The starting design is a nanobody modeled against a DUF5659 domain-containing protein from Paenibacillus. All three of its CDR loops meet the target, mostly along one helix.

Target sequence: MFSENEFYYCYSMKLFKFLRMDRNISFICSGLHEKSMQKFWQFKRTEDLNKALLDFSQRHYESNKQ

Starting nanobody: QVQLQESGGGLVQAGGSLRLSCAASGITLRYYLVAWYRQTPGKQRERIAIIISGDTTKYVDSVKGRFTISRDDAKNTMYLQMNSLIPEDTAVYYCNLFGYDQYGLSEFWGRGTQVTVSS

The predicted pose of the binder on its target:
């Protein structure tokens, strides 16, 4: 419960730009997923991150419904 | 494995009350937008209540003032308190989670619970 939920791995460029540029949340490191070769950014799970993820989810929820 | 289990449905007389529960396992509710939907035969599933970012709740007009959505993050469970029930509330009720998780944007549904309001 605790250890595997201490980090969030972002694979979406749009989400990364929102987290970094809109919400000024810094990542720990970035890399390429060994199997898929997709770029990812590693974030620590903080309350600020959780709120930003919920805000972004709401944005997409409203877009998907309409 | 993510599982959403609704409970608390059943038969109730008009004017009565029910409290629906949706217990989550394999997923942490507080990371998601949480909602209740309902569906009657032959109609599309309708979102009736949602908790959005900032713990703001929203309801469709037909249930506003009678239904209350809530969640208990410690129990990883969300609820729908339904008061002043009328026969038109008869439906299958579903809990729904929507949000970003470790695999991207995800949506999960419960199996549904029947609510039947008799006159």
């Amino acid at each position: 419960m605790f250890s595997e939920n201490e980090f969030y791995y972002c694979y979406s460029m749009k989400l990364f730009k929102f987290l970094r540029m809109d919400r000024n949340i810094s990542f720990i490191c970035s890399g390429l997923h060994e199997k898929s070769m997709q770029k990812f950014w590693q974030f620590k799970r903080t309350e600020d991150l959780n709120k930003a993820l919920l805000d972004f989810s709401q944005r997409h929820y409203e877009s998907n419904k309409q | 494995q993510v599982q959403l289990q609704e409970s608390g449905g059943g038969l109730v007389q008009a004017g009565g009350s029910l409290r629906l529960s949706c217990a989550a396992s394999g997923i942490t509710l507080r990371y998601y937008l949480v909602a209740w939907y309902r569906q009657t035969p032959g109609k599309q599933r309708e979102r009736i209540a949602i908790i959005i970012s900032g713990d703001t709740t929203k309801y469709v007009d037909s249930v506003k003032g009678r239904f209350t959505i809530s969640r208990d993050d410690a129990k990883n469970t969300m609820y729908l308190q339904m008061n002043s029930l009328i026969p038109e509330d008869t439906a299958v009720y579903y809990c729904n989670l929507f949000g970003y998780d470790q695999y991207g944007l995800s949506e999960f549904w419960g199996r549904g619970t029947q609510v039947t309001v008799s006159s």

Numbering is sequential along each chain, rather than by an antibody scheme. The nanobody's Leu33, Ser53, Phe98 and Tyr100 sit against the target helix from Leu54 to Tyr61, while its Arg30 forms a salt bridge with target Glu47. All structures and binding effects here are computed estimates, with no experimental test behind them.

## Step 1: positions 33, 98 and 100

What follows from swapping leucine 33 to phenylalanine, phenylalanine 98 to leucine and tyrosine 100 to alanine? On the target, Leu33 touches Ser57, Gln58 and Tyr61; Phe98 touches His60 and Tyr61; and Tyr100 touches Leu15, Phe56 and Ser57.

Predicted binding is weaker, and the nanobody has no reliable placement. Reshaping three central side chains may spoil the fit along the helix.

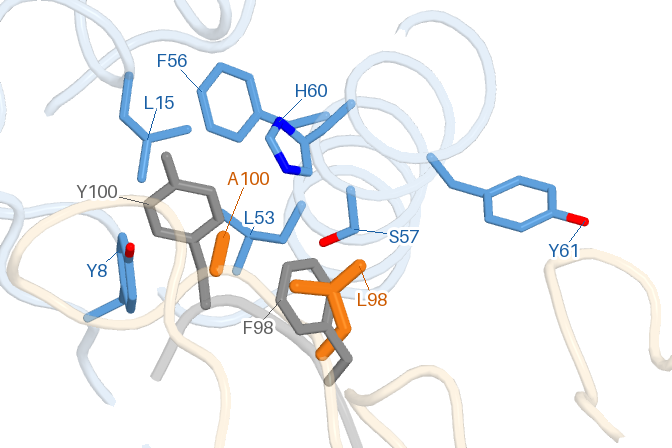
Tyrosine 100 to alanine and phenylalanine 98 to leucine near target Phe56 and Tyr61, with old side chains gray, new ones orange and target residues blue. The close-ups each come from a single predicted structure, whose polar contacts are dashed; only those that persist from model to model count as bonds in the text.

## Step 2: positions 31 and 33

How does the starting design take tyrosine 31 to tryptophan and leucine 33 to glycine? Tyr31 rests on target Arg45 and Asn50, and Leu33 on the helix.

The predicted loss is large, with no settled pose. Glycine has no side chain and could leave a hollow against the helix, though tryptophan may contribute.

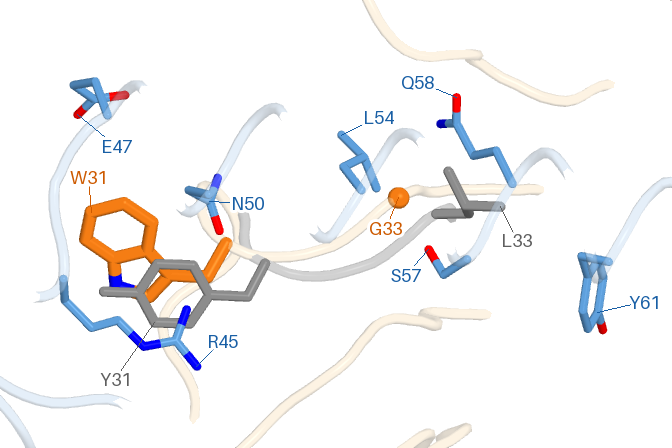
Tyrosine 31 to tryptophan and leucine 33 to glycine, with target Arg45, Asn50 and Gln58.

## Step 3: positions 31, 50 and 53

What about tyrosine 31 to glutamine, isoleucine 50 to lysine and serine 53 to tryptophan? Tyr31 meets target Arg45 and Asn50, and Ile50 meets target Tyr61. Ser53 lies against target Leu54 and Asp55, hydrogen bonding to the latter.

Predicted binding is much weaker, and the pose is uncertain. Lysine brings charge to a nonpolar contact, and tryptophan may be too bulky.

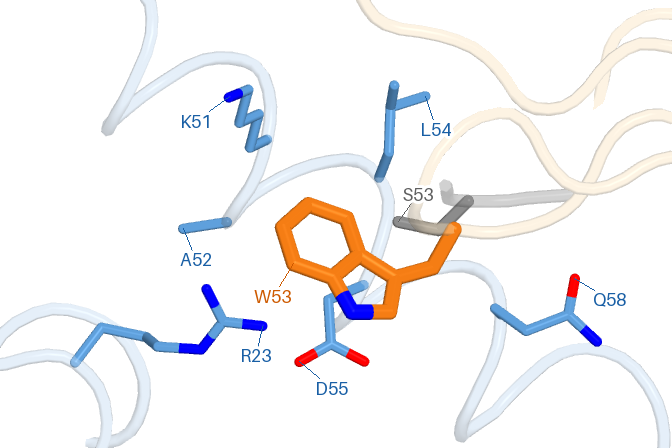
Serine 53 to tryptophan, with target Leu54, Asp55 and Gln58.

## Step 4: positions 53 and 102

What comes of serine 53 to tyrosine with glutamine 102 to phenylalanine? Ser53 sits close to target Asp55, while Gln102 only grazes target Tyr8 and Tyr11.

The result is a predicted loss, without a dependable pose. Crowding by a ring at 53 is again plausible, though the swaps cannot be separated.

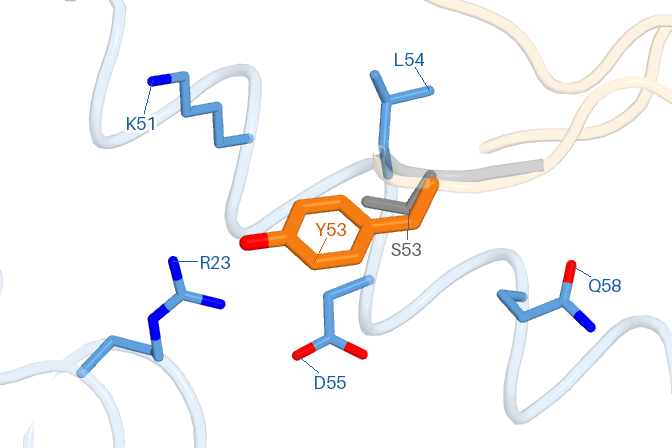
Serine 53 to tyrosine, with target Lys51, Leu54 and Asp55.

## Step 5: positions 31, 32 and 33

How does CDR1 respond to tyrosine 31 to phenylalanine, tyrosine 32 to arginine and leucine 33 to serine? Tyr31 contacts target Arg45 and Asn50, Tyr32 brushes target Leu54, and Leu33 leans on the helix.

Predicted binding falls sharply, and no clear arrangement emerges. Small, polar serine probably cannot replace leucine's packing.

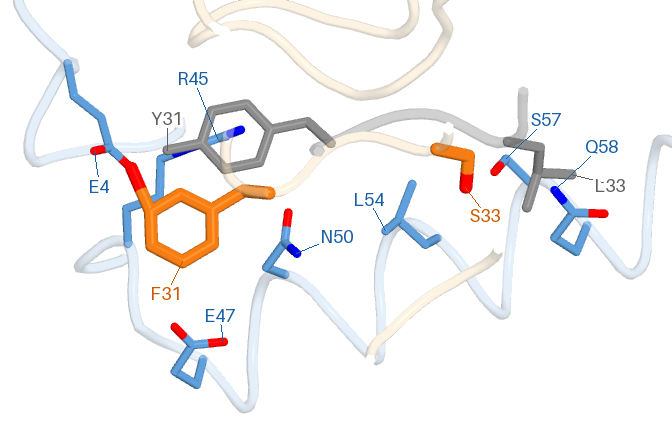
Tyrosine 31 to phenylalanine and leucine 33 to serine, with target Arg45, Asn50 and Ser57.

## Step 6: positions 32 and 98

What happens with tyrosine 32 to leucine and phenylalanine 98 to leucine? Tyr32 skims target Leu54, and Phe98 lies against target His60 and Tyr61.

Predicted binding is weaker. Leu32 remains peripheral, while Leu98 keeps target Tyr61 but loses His60, perhaps lacking the ring's reach. The nanobody's Tyr31 and Ser53 also lose some packing.

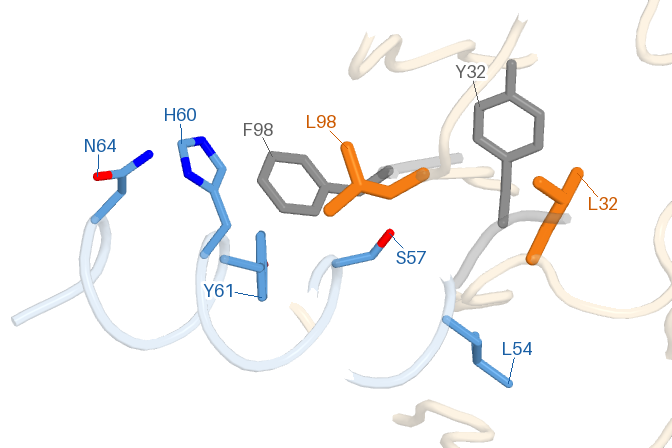
Phenylalanine 98 to leucine and tyrosine 32 to leucine, with target Leu54, His60 and Tyr61.

## Step 7: positions 28, 31 and 52

Where do threonine 28 to tyrosine, tyrosine 31 to arginine and isoleucine 52 to phenylalanine lead? Thr28 has no lasting contact, Tyr31 touches target Arg45 and Asn50, and Ile52 touches target Gln58.

They bring a predicted gain and are carried forward. Tyr28 reaches target Met1 and Phe2, hydrogen bonding to the Phe2 backbone, and Phe52 adds target Tyr61. The added aromatic packing may outweigh any repulsion between Arg31 and target Arg45.

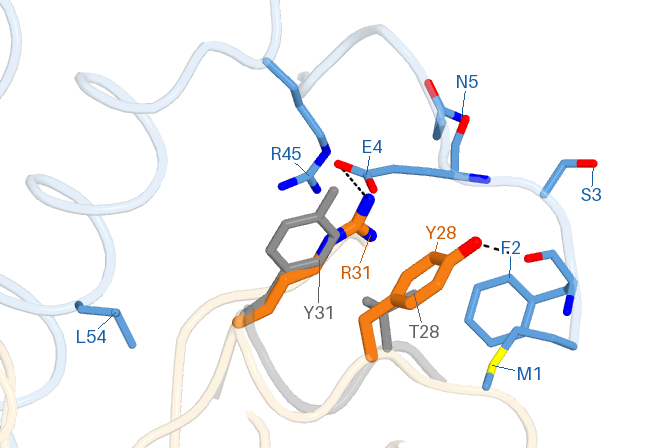
Tyrosine 31 to arginine and threonine 28 to tyrosine, with target Met1, Phe2 and Arg45.

## Step 8: positions 26, 98 and 100

What do glycine 26 to arginine, phenylalanine 98 to arginine and tyrosine 100 to isoleucine do? Gly26 grazes target Phe2. Phe98 covers target His60, Tyr61 and Asn64, and Tyr100 meets target Leu15, Phe56 and Ser57.

Predicted binding is about level with the best design so far, which stays. Arg98 hydrogen bonds to the target's Gln66 backbone, and Ile100 packs on target Leu53, Phe56 and Ser57. Several nanobody contacts with target Tyr61 disappear, possibly offsetting the new ones.

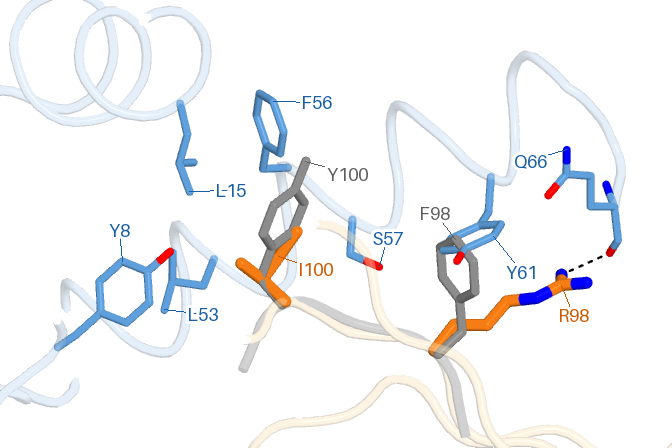
Tyrosine 100 to isoleucine and phenylalanine 98 to arginine, with target Phe56, Tyr61 and Gln66.

## Step 9: positions 98, 100 and 105

How does CDR3 fare with phenylalanine 98 to leucine, tyrosine 100 to serine and leucine 105 to asparagine? Phe98 and Tyr100 lie along the helix, and Leu105 brushes target His60 and Asn64.

This step gives a predicted loss. Ser100 hydrogen bonds to target Ser57 and the Leu53 backbone but leaves Leu15 and Phe56. Leu98 again misses target His60, and Asn105 holds no contact. The new hydrogen bonds apparently cannot repay the lost packing.

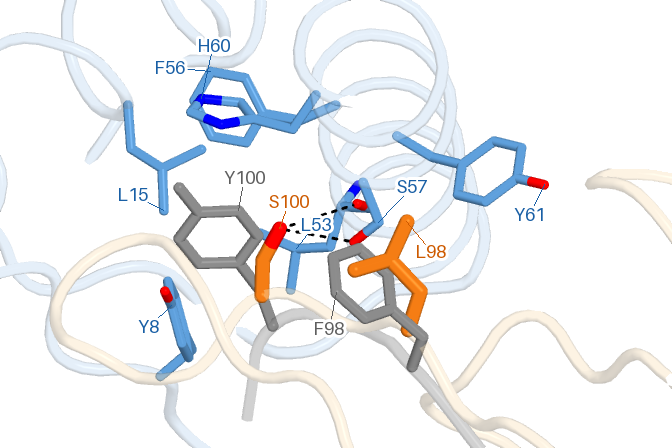
Tyrosine 100 to serine and phenylalanine 98 to leucine, with target Leu53, Ser57 and His60.

## Step 10: positions 98 and 99

What is the effect of phenylalanine 98 to tyrosine with glycine 99 to arginine? Phe98 sits on target His60, Tyr61 and Asn64, while Gly99 skims target Ser57.

Predicted binding is stronger, making this the best design so far. Tyr98 keeps a ring on target Tyr61, reaches Lys65 and hydrogen bonds to His60. Arg99 makes little contact but may reshape the loop, whose Gln102 now hydrogen bonds to target Tyr8 and the Tyr9 backbone. Either swap could help, although the nanobody's Arg30 loses its salt bridge with target Glu47.

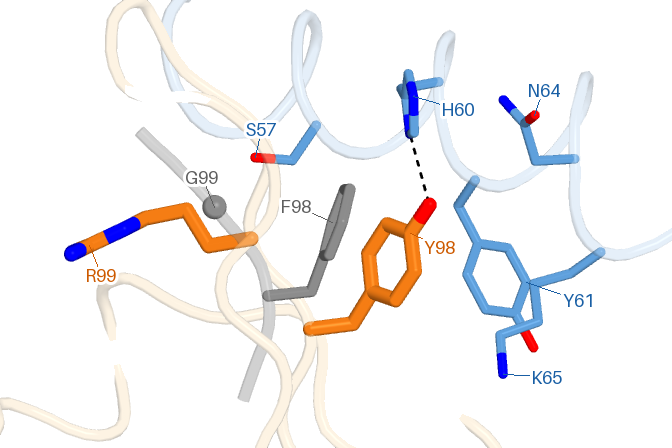
Phenylalanine 98 to tyrosine and glycine 99 to arginine, with target Ser57, His60 and Tyr61.

## Step 11: positions 27, 31 and 101

What follows isoleucine 27 to leucine, arginine 31 to tyrosine and aspartate 101 to phenylalanine? Ile27 grazes target Phe2, and Asp101 grazes target Tyr8 and Phe56. Arg31, still near target Arg45, now forms a salt bridge with target Glu4.

Predicted binding weakens. Leu27 packs on target Phe2, Phe101 meets target Leu53, and Tyr31 hydrogen bonds to target Glu4. The salt bridge goes, as does Gln102's packing on target Leu15, but the contacts offer no clear explanation.

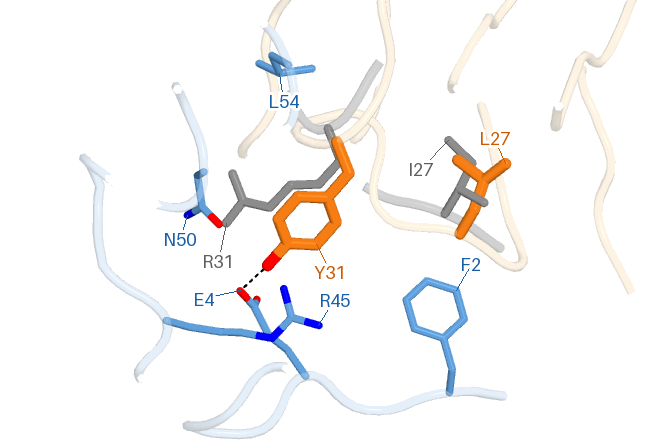
Arginine 31 to tyrosine and isoleucine 27 to leucine, with target Phe2, Glu4 and Asn50.

## Step 12: positions 32, 52 and 98

What about tyrosine 32 to proline, phenylalanine 52 to tyrosine and tyrosine 98 to proline? Tyr32 brushes target Leu54, Phe52 and Tyr98 both contact target Tyr61, and Tyr98 bonds to target His60.

A large predicted loss follows, leaving the pose unresolved. Proline restricts the backbone and may distort both loops, besides removing the ring at 98.

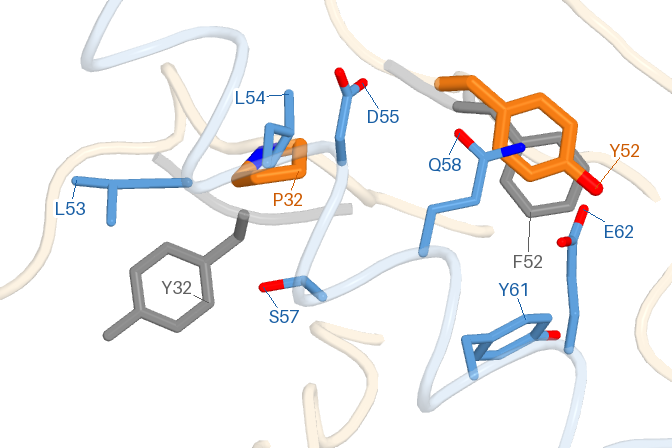
Phenylalanine 52 to tyrosine and tyrosine 32 to proline, overlaid on the earlier pose near target Leu54, Gln58 and Tyr61.

## Step 13: positions 33, 53 and 100

How do leucine 33 to tyrosine, serine 53 to threonine and tyrosine 100 to valine fare? Leu33 spans target Leu54, Ser57, Gln58 and Tyr61. Ser53 bonds to target Asp55, and Tyr100 now rests on target Phe56 and His60.

Predicted binding is far weaker, with no trustworthy placement. Extra bulk at 33 and 53 may crowd the helix, while valine covers less of it.

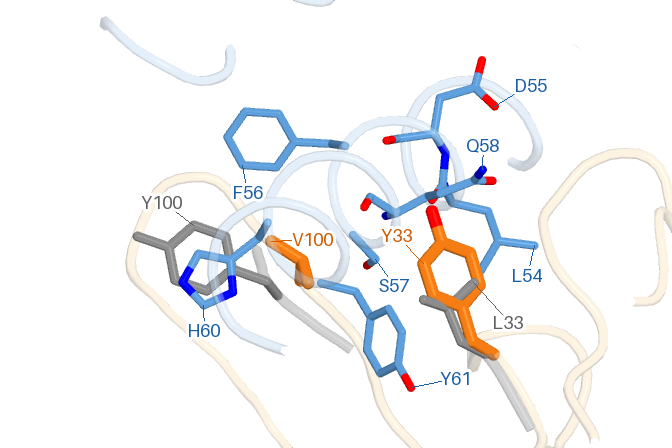
Leucine 33 to tyrosine and tyrosine 100 to valine, overlaid on the earlier pose near target Phe56, Ser57 and Tyr61.

## Step 14: positions 28, 33 and 100

What results from tyrosine 28 to methionine, leucine 33 to glutamine and tyrosine 100 to leucine? Tyr28 lies along target Phe2, Ser3 and Glu4, and the other two meet the helix.

The predicted loss is steep, and the pose is unclear. Removing two rings and putting a polar amide at 33 probably weakens both contact patches.

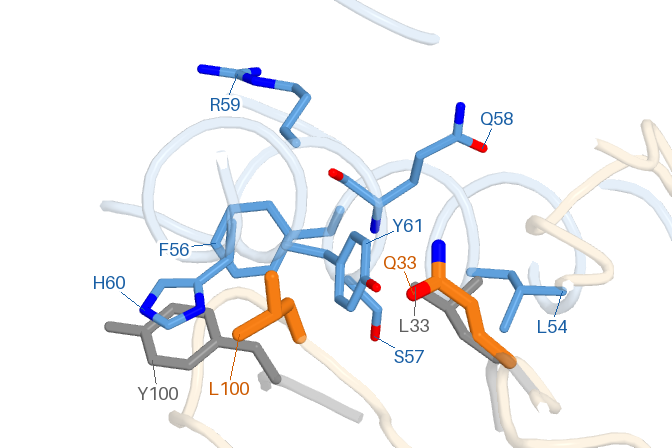
Tyrosine 100 to leucine and leucine 33 to glutamine, overlaid on the earlier pose near target Phe56, Gln58 and His60.

## Step 15: positions 31, 32 and 53

What happens with arginine 31 to glutamine, tyrosine 32 to phenylalanine and serine 53 to alanine? Arg31 pairs with target Glu4 near Arg45, Tyr32 skims target Leu54, and Ser53 hydrogen bonds to target Asp55.

The step yields a predicted gain, and all three swaps are kept. Gln31 hydrogen bonds to target Glu4, Phe32 stays peripheral, and the nanobody's Arg30 regains target Glu47. Ala53 loses the Asp55 hydrogen bond but keeps its packing and its backbone bond to target Gln58. Relieving charge repulsion may help. Glutamine 31 also appeared in step 3, suggesting that its companions caused that loss.

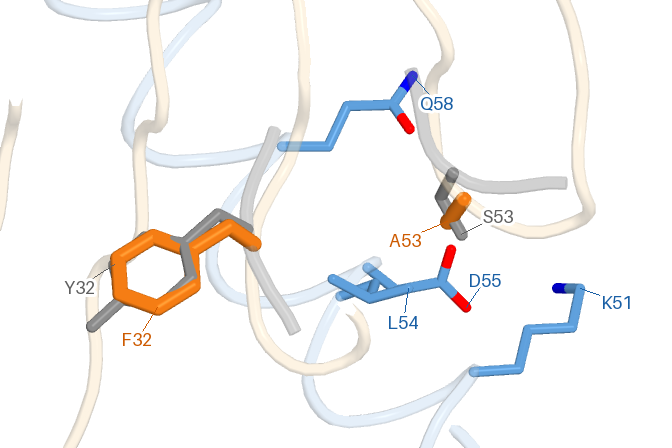
Serine 53 to alanine and tyrosine 32 to phenylalanine, with target Leu54, Asp55 and Gln58.

## Step 16: positions 28 and 50

What do tyrosine 28 to alanine and isoleucine 50 to tyrosine change? Tyr28 covers target Phe2, Ser3 and Glu4, and Ile50 touches target Tyr61.

Predicted binding is weaker than for the best design so far. Ala28 retains only target Glu4, and Tyr50 finds no stable contact. The nanobody's Leu33 and Phe52 also lose target Tyr61, so both patches appear to suffer.

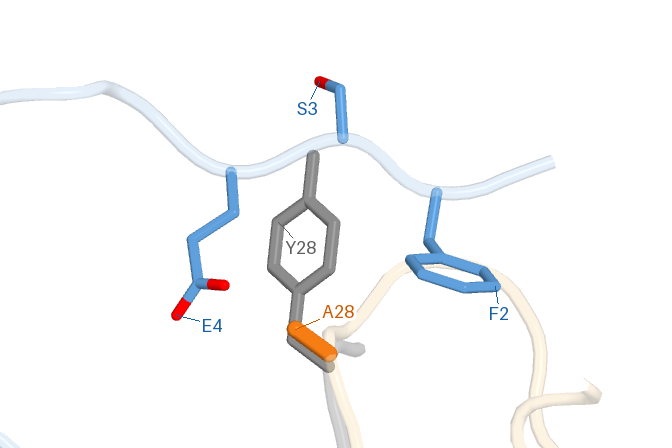
Tyrosine 28 to alanine, with target Phe2, Ser3 and Glu4.

## What this target favors

The overall best design comes from step 15 and includes the swaps kept from steps 7 and 10. Its modeled interface is confident, and its predicted binding is much stronger than the starting design's.

Final nanobody: QVQLQESGGGLVQAGGSLRLSCAASGIYLRQFLVAWYRQTPGKQRERIAIIFAGDTTKYVDSVKGRFTISRDDAKNTMYLQMNSLIPEDTAVYYCNLYRYDQYGLSEFWGRGTQVTVSS

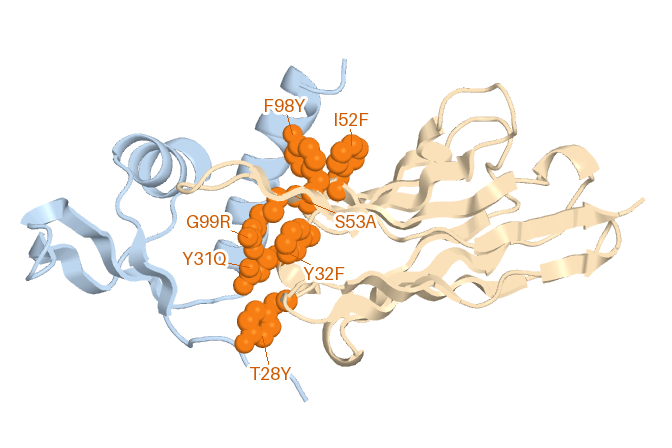
The final complex, with the target pale blue, the nanobody pale orange and side chains that differ from the start as orange spheres.

Every step combines swaps, so individual preferences remain inferences. The predictions favor nonpolar and aromatic packing around target Tyr61, supplied by the nanobody's Leu33, Ile50, Phe52 and Tyr98, the last also hydrogen bonding to target His60. They favor a large hydrophobic side chain such as Tyr100 beside target Phe56, and a small one such as Ala53 against target Leu54 and Asp55.

At the edges, the nanobody's Tyr28 covers the target's N-terminus, Arg30 pairs with target Glu4 and Glu47, neutral Gln31 bonds to target Glu4, and Gln102 bonds to the target's Tyr8 to Ser12 stretch.

In the nanobody, the predictions argue against bulk at 53, leucine at 98, lysine or tyrosine at 50, small residues at 28 or 100, and proline at 32 or 98. Above all, they favor keeping Leu33, since every variant that replaces it loses a reliable pose.